Researcher: The target is an HPt domain-containing protein from Bacillota: MQTFKEIFEAYGADYETTMERFMGSEETYREFLDMLFDDDNLANLGEAIESGNLDMAFEAAHTLKGVAGNMGLKRLYEAVCDMVDPLRRREQRNDYDVLYESVKTEFHEVDKLRQSLKKGERI

The starting antibody Fv is: VH: EVQLQESGPSLVKPSQTLSLTCSVTGDSFRNNHLNWIRKFPGNKLEYMGYIRKSGSTSYNPSLESRISITRDTSKNQYYLQLNSVTTEDTATYFCARFDLENQGFYWGQGTTLTVSS VL: QAVVTQESALTTSPGETVTLTCRSSTGAVANGYIANWVQEKPDHLFTGLIGGNLERLPGVPARFSGSLIGDKAALTITGAQTEDEAIYFCALGSPSNWVFGGGTKLTVL

Computed backbone of the complex, before any changes:
Amino acid sequence: MQTFKEIFEAYGADYETTMERFMGSEETYREFLDMLFDDDNLANLGEAIESGNLDMAFEAAHTLKGVAGNMGLKRLYEAVCDMVDPLRRREQRNDYDVLYESVKTEFHEVDKLRQSLKKGERI
Amino acid sequence: EVQLQESGPSLVKPSQTLSLTCSVTGDSFRNNHLNWIRKFPGNKLEYMGYIRKSGSTSYNPSLESRISITRDTSKNQYYLQLNSVTTEDTATYFCARFDLENQGFYWGQGTTLTVSS
Amino acid sequence: QAVVTQESALTTSPGETVTLTCRSSTGAVANGYIANWVQEKPDHLFTGLIGGNLERLPGVPARFSGSLIGDKAALTITGAQTEDEAIYFCALGSPSNWVFGGGTKLTVL
Repeated sequence: MQTFKEIFEAYGADYETTMERFMGSEETYREFLDMLFDDDNLANLGEAIESGNLDMAFEAAHTLKGVAGNMGLKRLYEAVCDMVDPLRRREQRNDYDVLYESVKTEFHEVDKLRQSLKKGERI
Repeated sequence: EVQLQESGPSLVKPSQTLSLTCSVTGDSFRNNHLNWIRKFPGNKLEYMGYIRKSGSTSYNPSLESRISITRDTSKNQYYLQLNSVTTEDTATYFCARFDLENQGFYWGQGTTLTVSS
Repeated sequence: QAVVTQESALTTSPGETVTLTCRSSTGAVANGYIANWVQEKPDHLFTGLIGGNLERLPGVPARFSGSLIGDKAALTITGAQTEDEAIYFCALGSPSNWVFGGGTKLTVL
């Protein structure tokens, strides 16, 4: 049986810095993490990229970046930043789908973390 | 911009069911964690509960036996029902969206409901 | 069950710095509850000010700031203005369970 801290740091996140933002409450953090997965931002980003709607893509990516940052999800945050920077400028690019696949990969890794935190297991 | 507007009757008799609607308009890219909060006369606020986009709910334990929060996704509307009301349920009722990014509430306009015979 | 306590009333003057506080009967705010600050103006105009991450919500003037001071959540207005006269509520809790304080009436003279 592993502690929340052990699981969280095995994922590669900074427990002390992150929990400060959640007032030391692991249970509150779990509630926010569950809300992230009840949210449509990832799917909305994918739809926006596929349709070429860069305004909607920026909005979805920017929101996901903010949430990932607040929750200390560094790997997801960095993958989303790779999309947010050119989307902020509305750059026409042919690799947004590749960048989106990286975001999906990191989002899946966060889901593994979420499940491990519920079960007390290492990712 | 997401906007929230409560609607429903302004007067309900004791022992009846209070029923209110929250209509949501605007950008659908935001978190849809929709909450009900009421303000009693005298500056007392009470958190009532929420419903997620998935349909899962959580209620204030003090209301759990009487409260139901539901939604109609086709109309982008959320509903509050409170059974067996008394004059103590007289309040201004708000729906509010909790935003995951800034962890704060965006409030509706509020609707005042009086329970009186 | 928790009780959330705020000052009942405070008076300040335009240009002054004023700090409102919020505490829980069940322990220090830093014991795992996040704080929200809400402004009420006449006709039930409720405006969120500070979210659980202690940041301003979009559109909130820079003079409003959220912090922790000792065992309390705090809302500071740096350079108060006459339009800041309002009732300020604190809520403590988590996304699924919130308790509101009784509100602080701020008078700006």

What is the site like?

Modeller: It is mostly helical. Target F32, M35, L36 and V67 form a hydrophobic patch, bordered by acidic E31, D38, D39 and D40, while M23 sits in a nearby loop. All structures here are computed, and every binding outcome comes from a predicted interface rather than a measurement. Numbering is sequential along each chain.

Researcher: Light-chain S94, in CDR-L3, hydrogen-bonds to target E31. Is S94R predicted to be neutral for binding?

Modeller: No, beneficial, and it carries forward. Arginine hydrogen-bonds to target S25 and T28 and lies along E27, T28 and E31, although heavy-chain F29 loses touch with target N44 and M56. Its reach and positive charge probably suit this acidic edge.

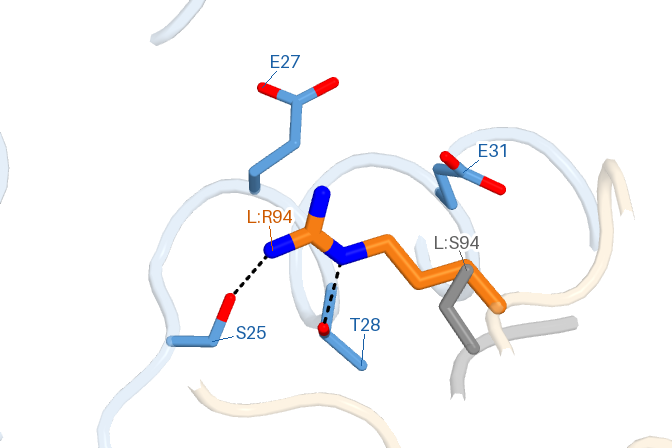
Light-chain S94R is shown with target S25, E27, T28 and E31, the old side chain gray, the new one orange and the target's residues blue. Here and below, any dashes link polar atoms that lie close in one sampled model; the text goes by what most predictions agree on, which may be fewer bonds.

Researcher: Take heavy-chain F29P and K53R with light-chain S96N. F29 now has no stable contact, K53 forms a salt bridge with target D40, and S96 hydrogen-bonds to target E31. Where does this mutant land against the best design so far?

Modeller: Below it, in the prediction. P29 finds no lasting partner, R53 keeps the bridge and adds contact with target D38 and D39, and N96 only grazes E31. The lost hydrogen bonds are a plausible cost, but the swaps cannot be separated.

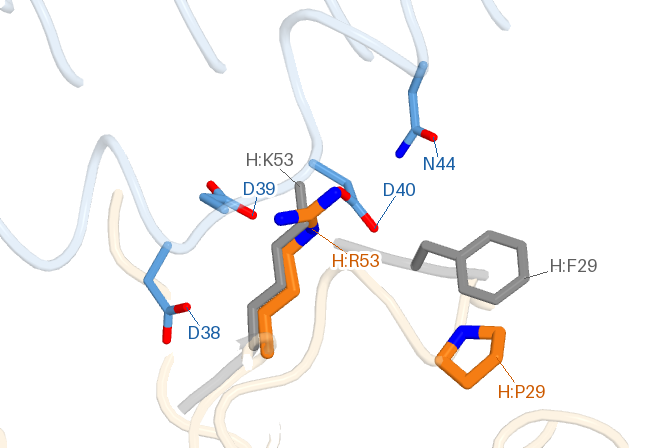
Heavy-chain K53R and F29P are shown with target D38, D39, D40 and N44.

Researcher: Heavy-chain N32 brushes target D39, and light-chain P95 rests against target E31, F32 and M35. Is the computed effect of N32R with P95A enhancing, neutral or detrimental?

Modeller: Detrimental. R32 only skims target D39 and T63. A95 keeps M35 and gains a backbone hydrogen bond to E31, but leaves F32. Light-chain R94 gains a salt bridge to E31 and releases target S25, while light-chain S96 loses its bonds to E31. Proline may have been holding CDR-L3 in shape, though either swap could be responsible.

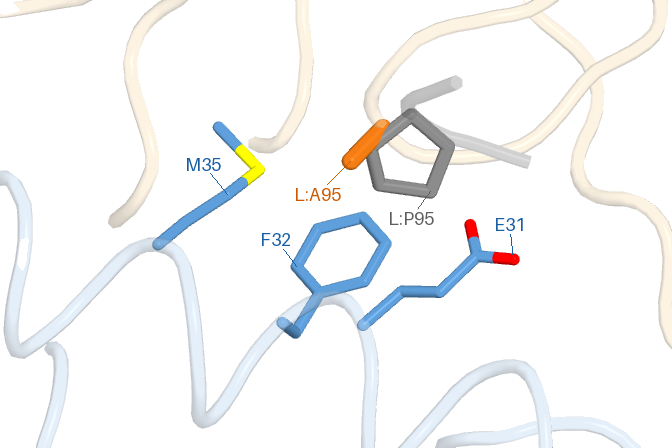
Light-chain P95A is shown with target E31, F32 and M35.

Researcher: Heavy-chain S54, in CDR-H2, hardly meets target D38. Does S54Q improve modelled binding?

Modeller: It appears not; little changes, so serine stays. Glutamine is just as marginal at D38, suggesting a peripheral position. Heavy-chain F29 regains target N44 and M56, and heavy-chain N32 hydrogen-bonds to target D40, without evident benefit.

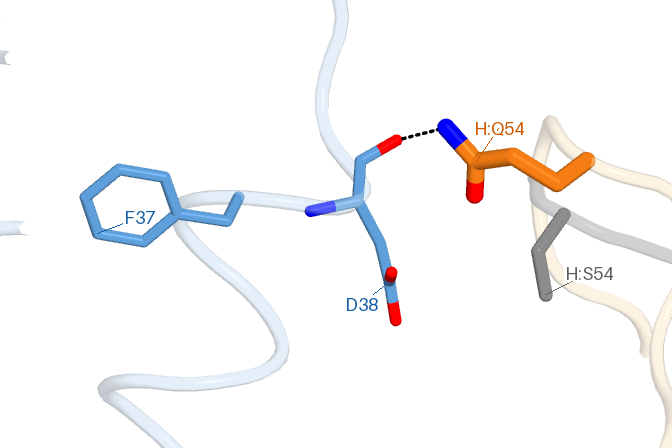
Heavy-chain S54Q is shown with target F37 and D38.

Researcher: Heavy-chain L100, in CDR-H3, nestles among target F32, M35, L36 and V67. Is L100K a neutral change for predicted binding?

Modeller: No, it is strongly detrimental, and the antibody can no longer be placed reliably. Lysine would presumably bury a charge among hydrophobic side chains that leucine fits well.

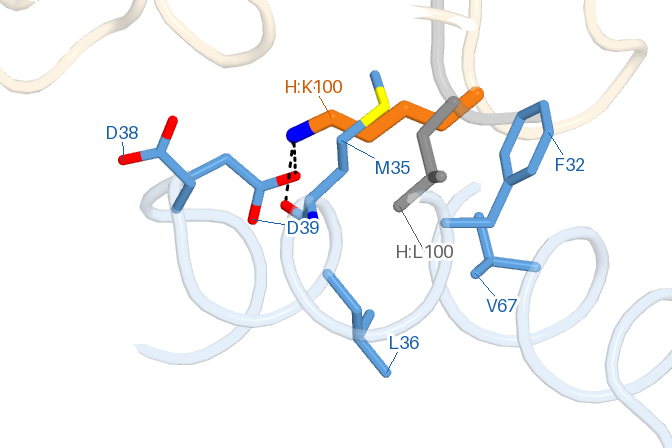
Heavy-chain L100K is shown with target F32, M35, L36, D38, D39 and V67.

Researcher: Heavy-chain F29, in CDR-H1, has no stable contact in the best design so far. Where is F29V predicted to land?

Modeller: Below that design. Valine has no stable contact either, and light-chain R94 loses its bond to target S25. The local contacts do not explain this; phenylalanine may help support its own loop.

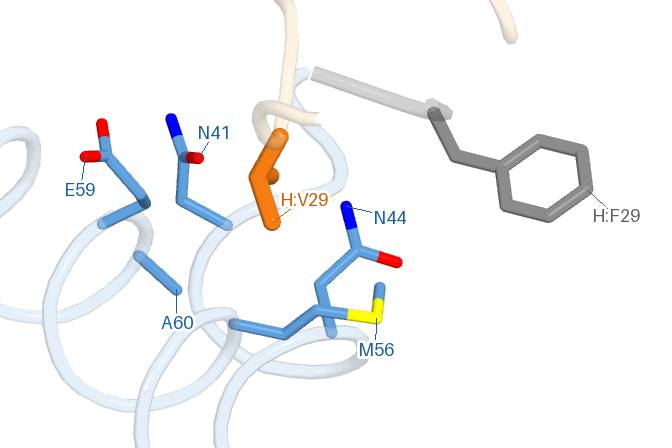
Heavy-chain F29V is shown with target N41, N44, M56, E59 and A60, the old binder laid onto the new pose.

Researcher: Light-chain S96 hydrogen-bonds to target E31 through backbone and side chain. How would you classify the predicted effect of S96I on affinity?

Modeller: Detrimental. Isoleucine loses those bonds and scarcely reaches E31, and light-chain R94 releases target S25. Heavy-chain gains, F29 at target N44 and A60 and N32 at D40, do not compensate. Serine's small size and hydroxyl seem to matter, since asparagine lost the same bonds to E31.

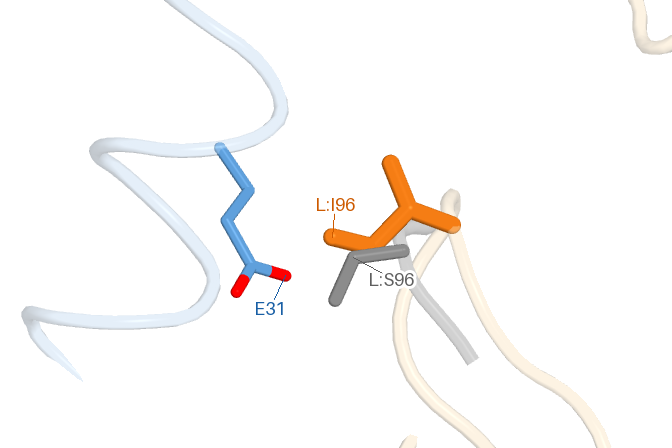
Light-chain S96I is shown with target E31.

Researcher: Combine heavy-chain K53R and L100Y with light-chain P95T. K53 pairs with target D40, L100 fills the hydrophobic patch, and P95 meets target E31, F32 and M35. Is the binder predicted to improve?

Modeller: It appears not; binding worsens sharply. Y100 keeps only target M35 and V67, and R53 loses the salt bridge. T95 retains proline's partners and hydrogen-bonds to E31. Heavy-chain F98 loses M35 and heavy-chain E101 loses target N70, so tyrosine may be displacing CDR-H3, though its share is not isolated.

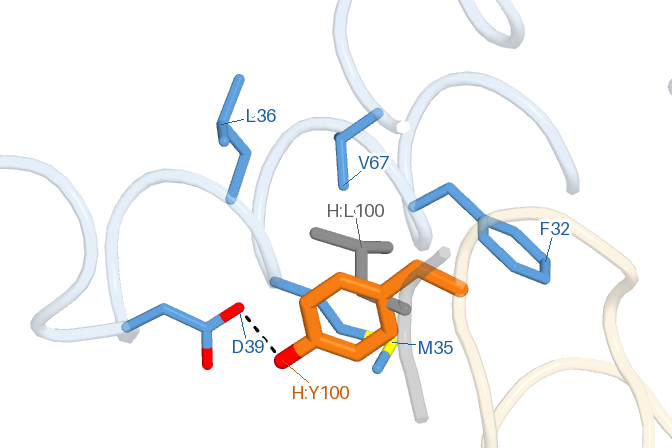
Heavy-chain L100Y is shown with target F32, M35, L36, D39 and V67.

Researcher: Consider heavy-chain R30N, L100V and E101W. R30 touches target N44 and forms a salt bridge with E59. L100 occupies the patch, and E101 lies against target G66, its backbone bonded to N70. Is this neutral for computed binding?

Modeller: No, it is very detrimental, with no trustworthy bound arrangement. Removing the charge pair, shortening the leucine or adding tryptophan's bulk could each contribute.

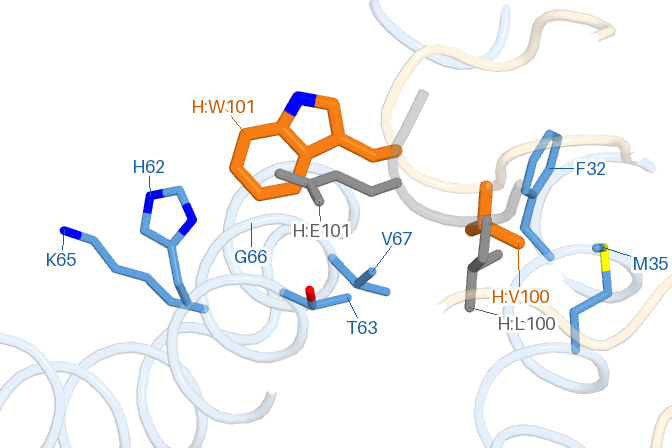
Heavy-chain L100V and E101W are shown with target F32, M35, H62, T63, K65, G66 and V67.

Researcher: Where do the predictions put heavy-chain L100P with light-chain S96N, replacing the leucine in the patch and the serine bonded to target E31?

Modeller: Far below the best design so far, and the complex is too uncertain for contacts to be read. Proline lacks leucine's reach and may bend CDR-H3, while asparagine may again weaken the hold on E31.

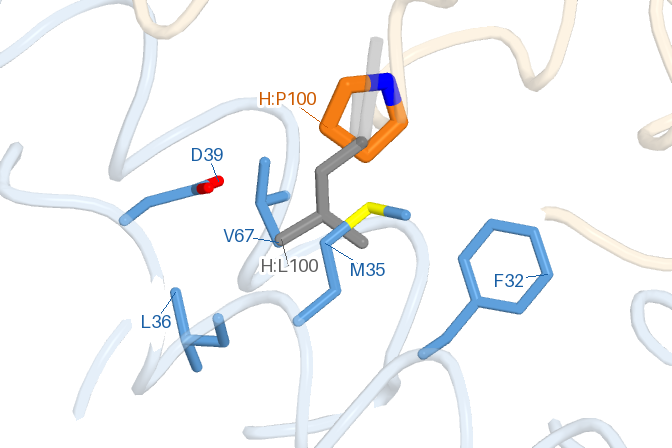
Heavy-chain L100P is shown with target F32, M35, L36, D39 and V67.

Researcher: Heavy-chain N32 and S54 skim target D39 and D38 respectively, while light-chain P95 sits against target E31, F32 and M35. Are N32L, S54L and P95R together predicted to be enhancing, neutral or detrimental?

Modeller: Severely detrimental; no dependable binding mode emerges. Arginine may crowd proline's snug site, and the leucines offer nearby aspartates no polar partner, but no swap can be singled out.

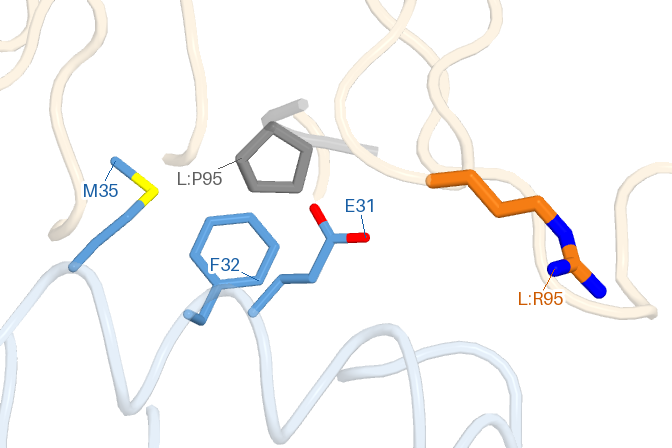
Light-chain P95R is shown with target E31, F32 and M35, the mutant laid onto the earlier design's pose.

Researcher: Heavy-chain R52, in CDR-H2, leans on target D38. Light-chain A30, in CDR-L1, has no consistent contact. Do R52Y and A30L improve predicted binding?

Modeller: It appears so, by a large margin, and both carry forward. Y52 contacts target M35 as well as D38, and L30 just reaches target M23. Each brings nonpolar surface toward a methionine, which may explain the gain, though the credit cannot be divided.

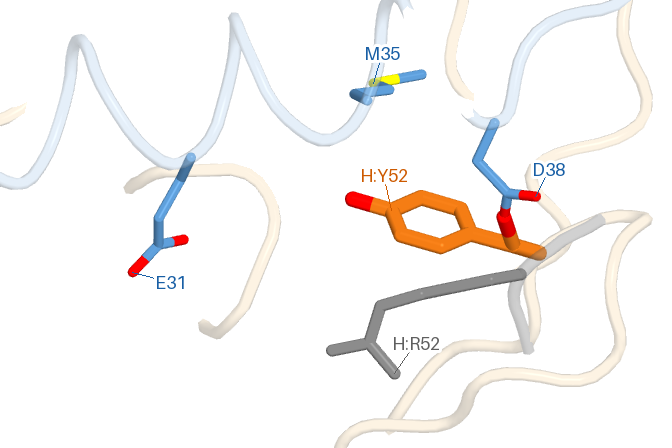
Heavy-chain R52Y is shown with target E31, M35 and D38.

Researcher: Take heavy-chain E101H with light-chain A35P and S96Y. E101 now meets target T63, G66 and N70, A35 has no regular partner, and S96 bonds to target E31. Is the modelled change neutral?

Modeller: No, detrimental. H101 keeps G66 and N70 but loses T63, and P35 brushes target M23. Y96 trades the E31 bonds for contact with target M35, which heavy-chain H33 loses. That trade may be the cost, despite new bonds from heavy-chain N31 and K53 to the target backbone.

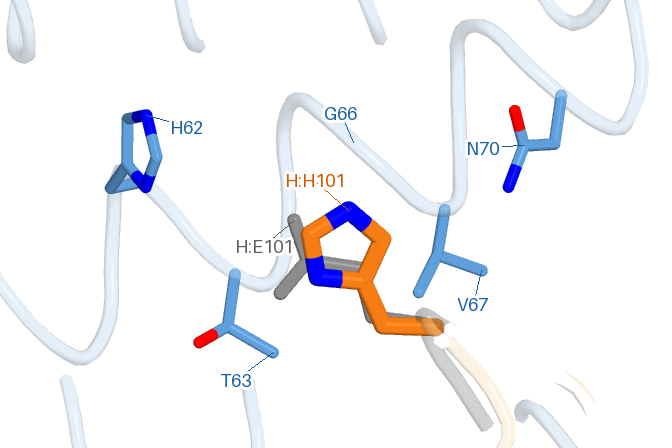
Heavy-chain E101H is shown with target H62, T63, G66, V67 and N70.

Researcher: Heavy-chain N32 currently has no steady partner, and light-chain S96 holds target E31. Where is N32R with S96Y predicted to land?

Modeller: Far below the best design so far. R32 makes a salt bridge and a backbone hydrogen bond with target D40, but Y96 again abandons E31 for target M35, and heavy-chain H33 loses M35. A new salt bridge evidently does not guarantee a better interface.

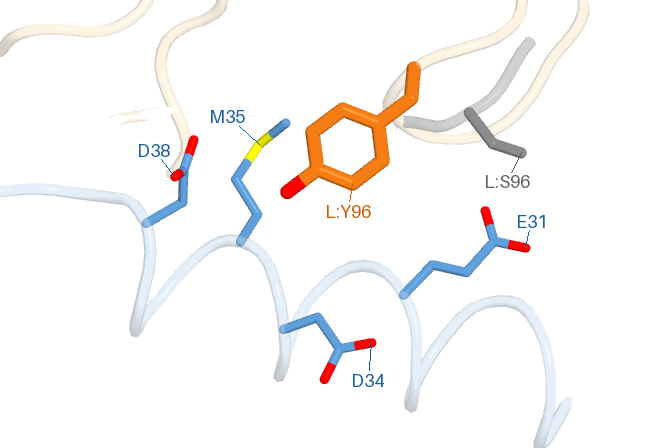
Light-chain S96Y is shown with target E31, D34, M35 and D38.

Researcher: How would you classify the computed effect of heavy-chain N32R alone, at that same unengaged CDR-H1 position?

Modeller: Strongly detrimental. Arginine merely grazes target T63, so contacts do not explain the size of the drop. It may fit the loop poorly, and it could have contributed in both earlier mutants containing it.

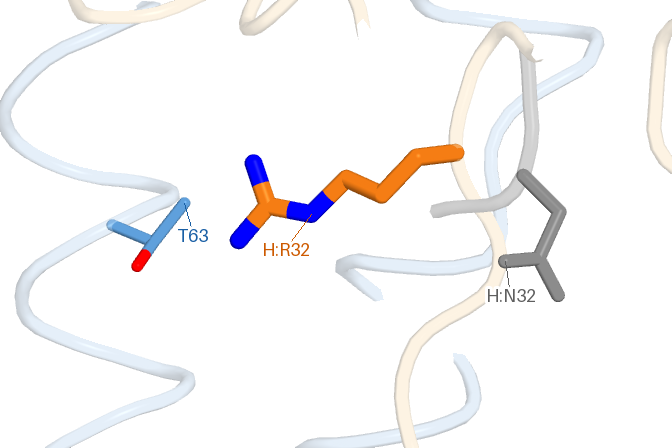
Heavy-chain N32R is shown with target T63.

Researcher: Combine heavy-chain E101H with light-chain Y33R and A35P. E101 meets target T63, G66 and N70, Y33 skims target M23 and T28, and A35 lacks a stable contact. Is predicted binding improved?

Modeller: It appears so, and all these swaps are kept. H101 preserves glutamate's contacts, R33 stays marginal at M23 and T28, and P35 brushes M23. The contacts explain little, but a more positive binder may suit this acidic target. E101H and A35P fared worse alongside light-chain S96Y, which casts suspicion on that tyrosine, although Y33R also differs between the mutants.

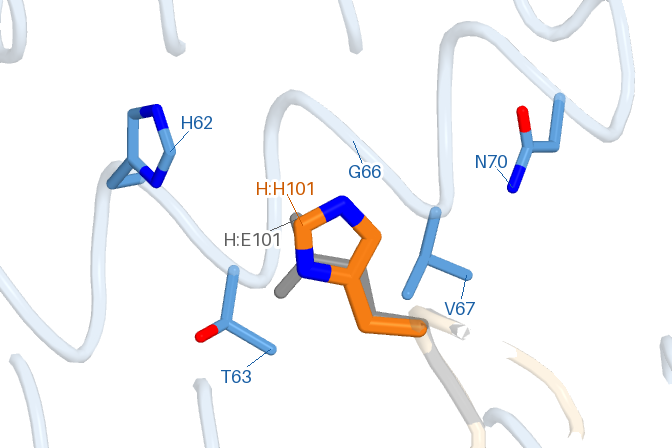
Heavy-chain E101H is shown with target H62, T63, G66, V67 and N70.

Researcher: Which design is best overall?

Modeller: That one, with heavy-chain R52Y and E101H and light-chain A30L, Y33R, A35P and S94R. Its interface is confidently modelled, and it is predicted to bind far better than the start: VH: EVQLQESGPSLVKPSQTLSLTCSVTGDSFRNNHLNWIRKFPGNKLEYMGYIYKSGSTSYNPSLESRISITRDTSKNQYYLQLNSVTTEDTATYFCARFDLHNQGFYWGQGTTLTVSS VL: QAVVTQESALTTSPGETVTLTCRSSTGAVLNGRIPNWVQEKPDHLFTGLIGGNLERLPGVPARFSGSLIGDKAALTITGAQTEDEAIYFCALGRPSNWVFGGGTKLTVL

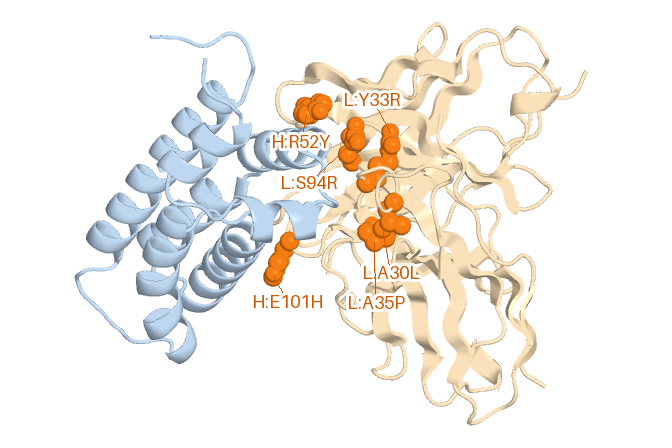
The whole final complex is shown with the target pale blue, the binder pale orange and side chains that differ from the start as orange spheres.

Researcher: What does this target want from a binder?

Modeller: The predictions favor a hydrophobic center: heavy-chain L100 against target F32, M35, L36 and V67, flanked by heavy-chain F98 and light-chain P95. Around it they favor polar partners, with small light-chain S96 at target E31, long light-chain R94 along E27, T28 and E31, and heavy-chain K53 and R30 paired with target D40 and E59. Heavy-chain Y52 by target D38 and light-chain L30 by target M23 are favored as a pair.

They disfavor lysine at heavy-chain 100, arginine at heavy-chain 32, valine at heavy-chain 29 and isoleucine at light-chain 96. Every other replacement of heavy-chain L100 or light-chain P95 and S96 also fared worse, though only in combinations. Positive charge appears useful in particular places, and the target's acidity is no reason to add it everywhere.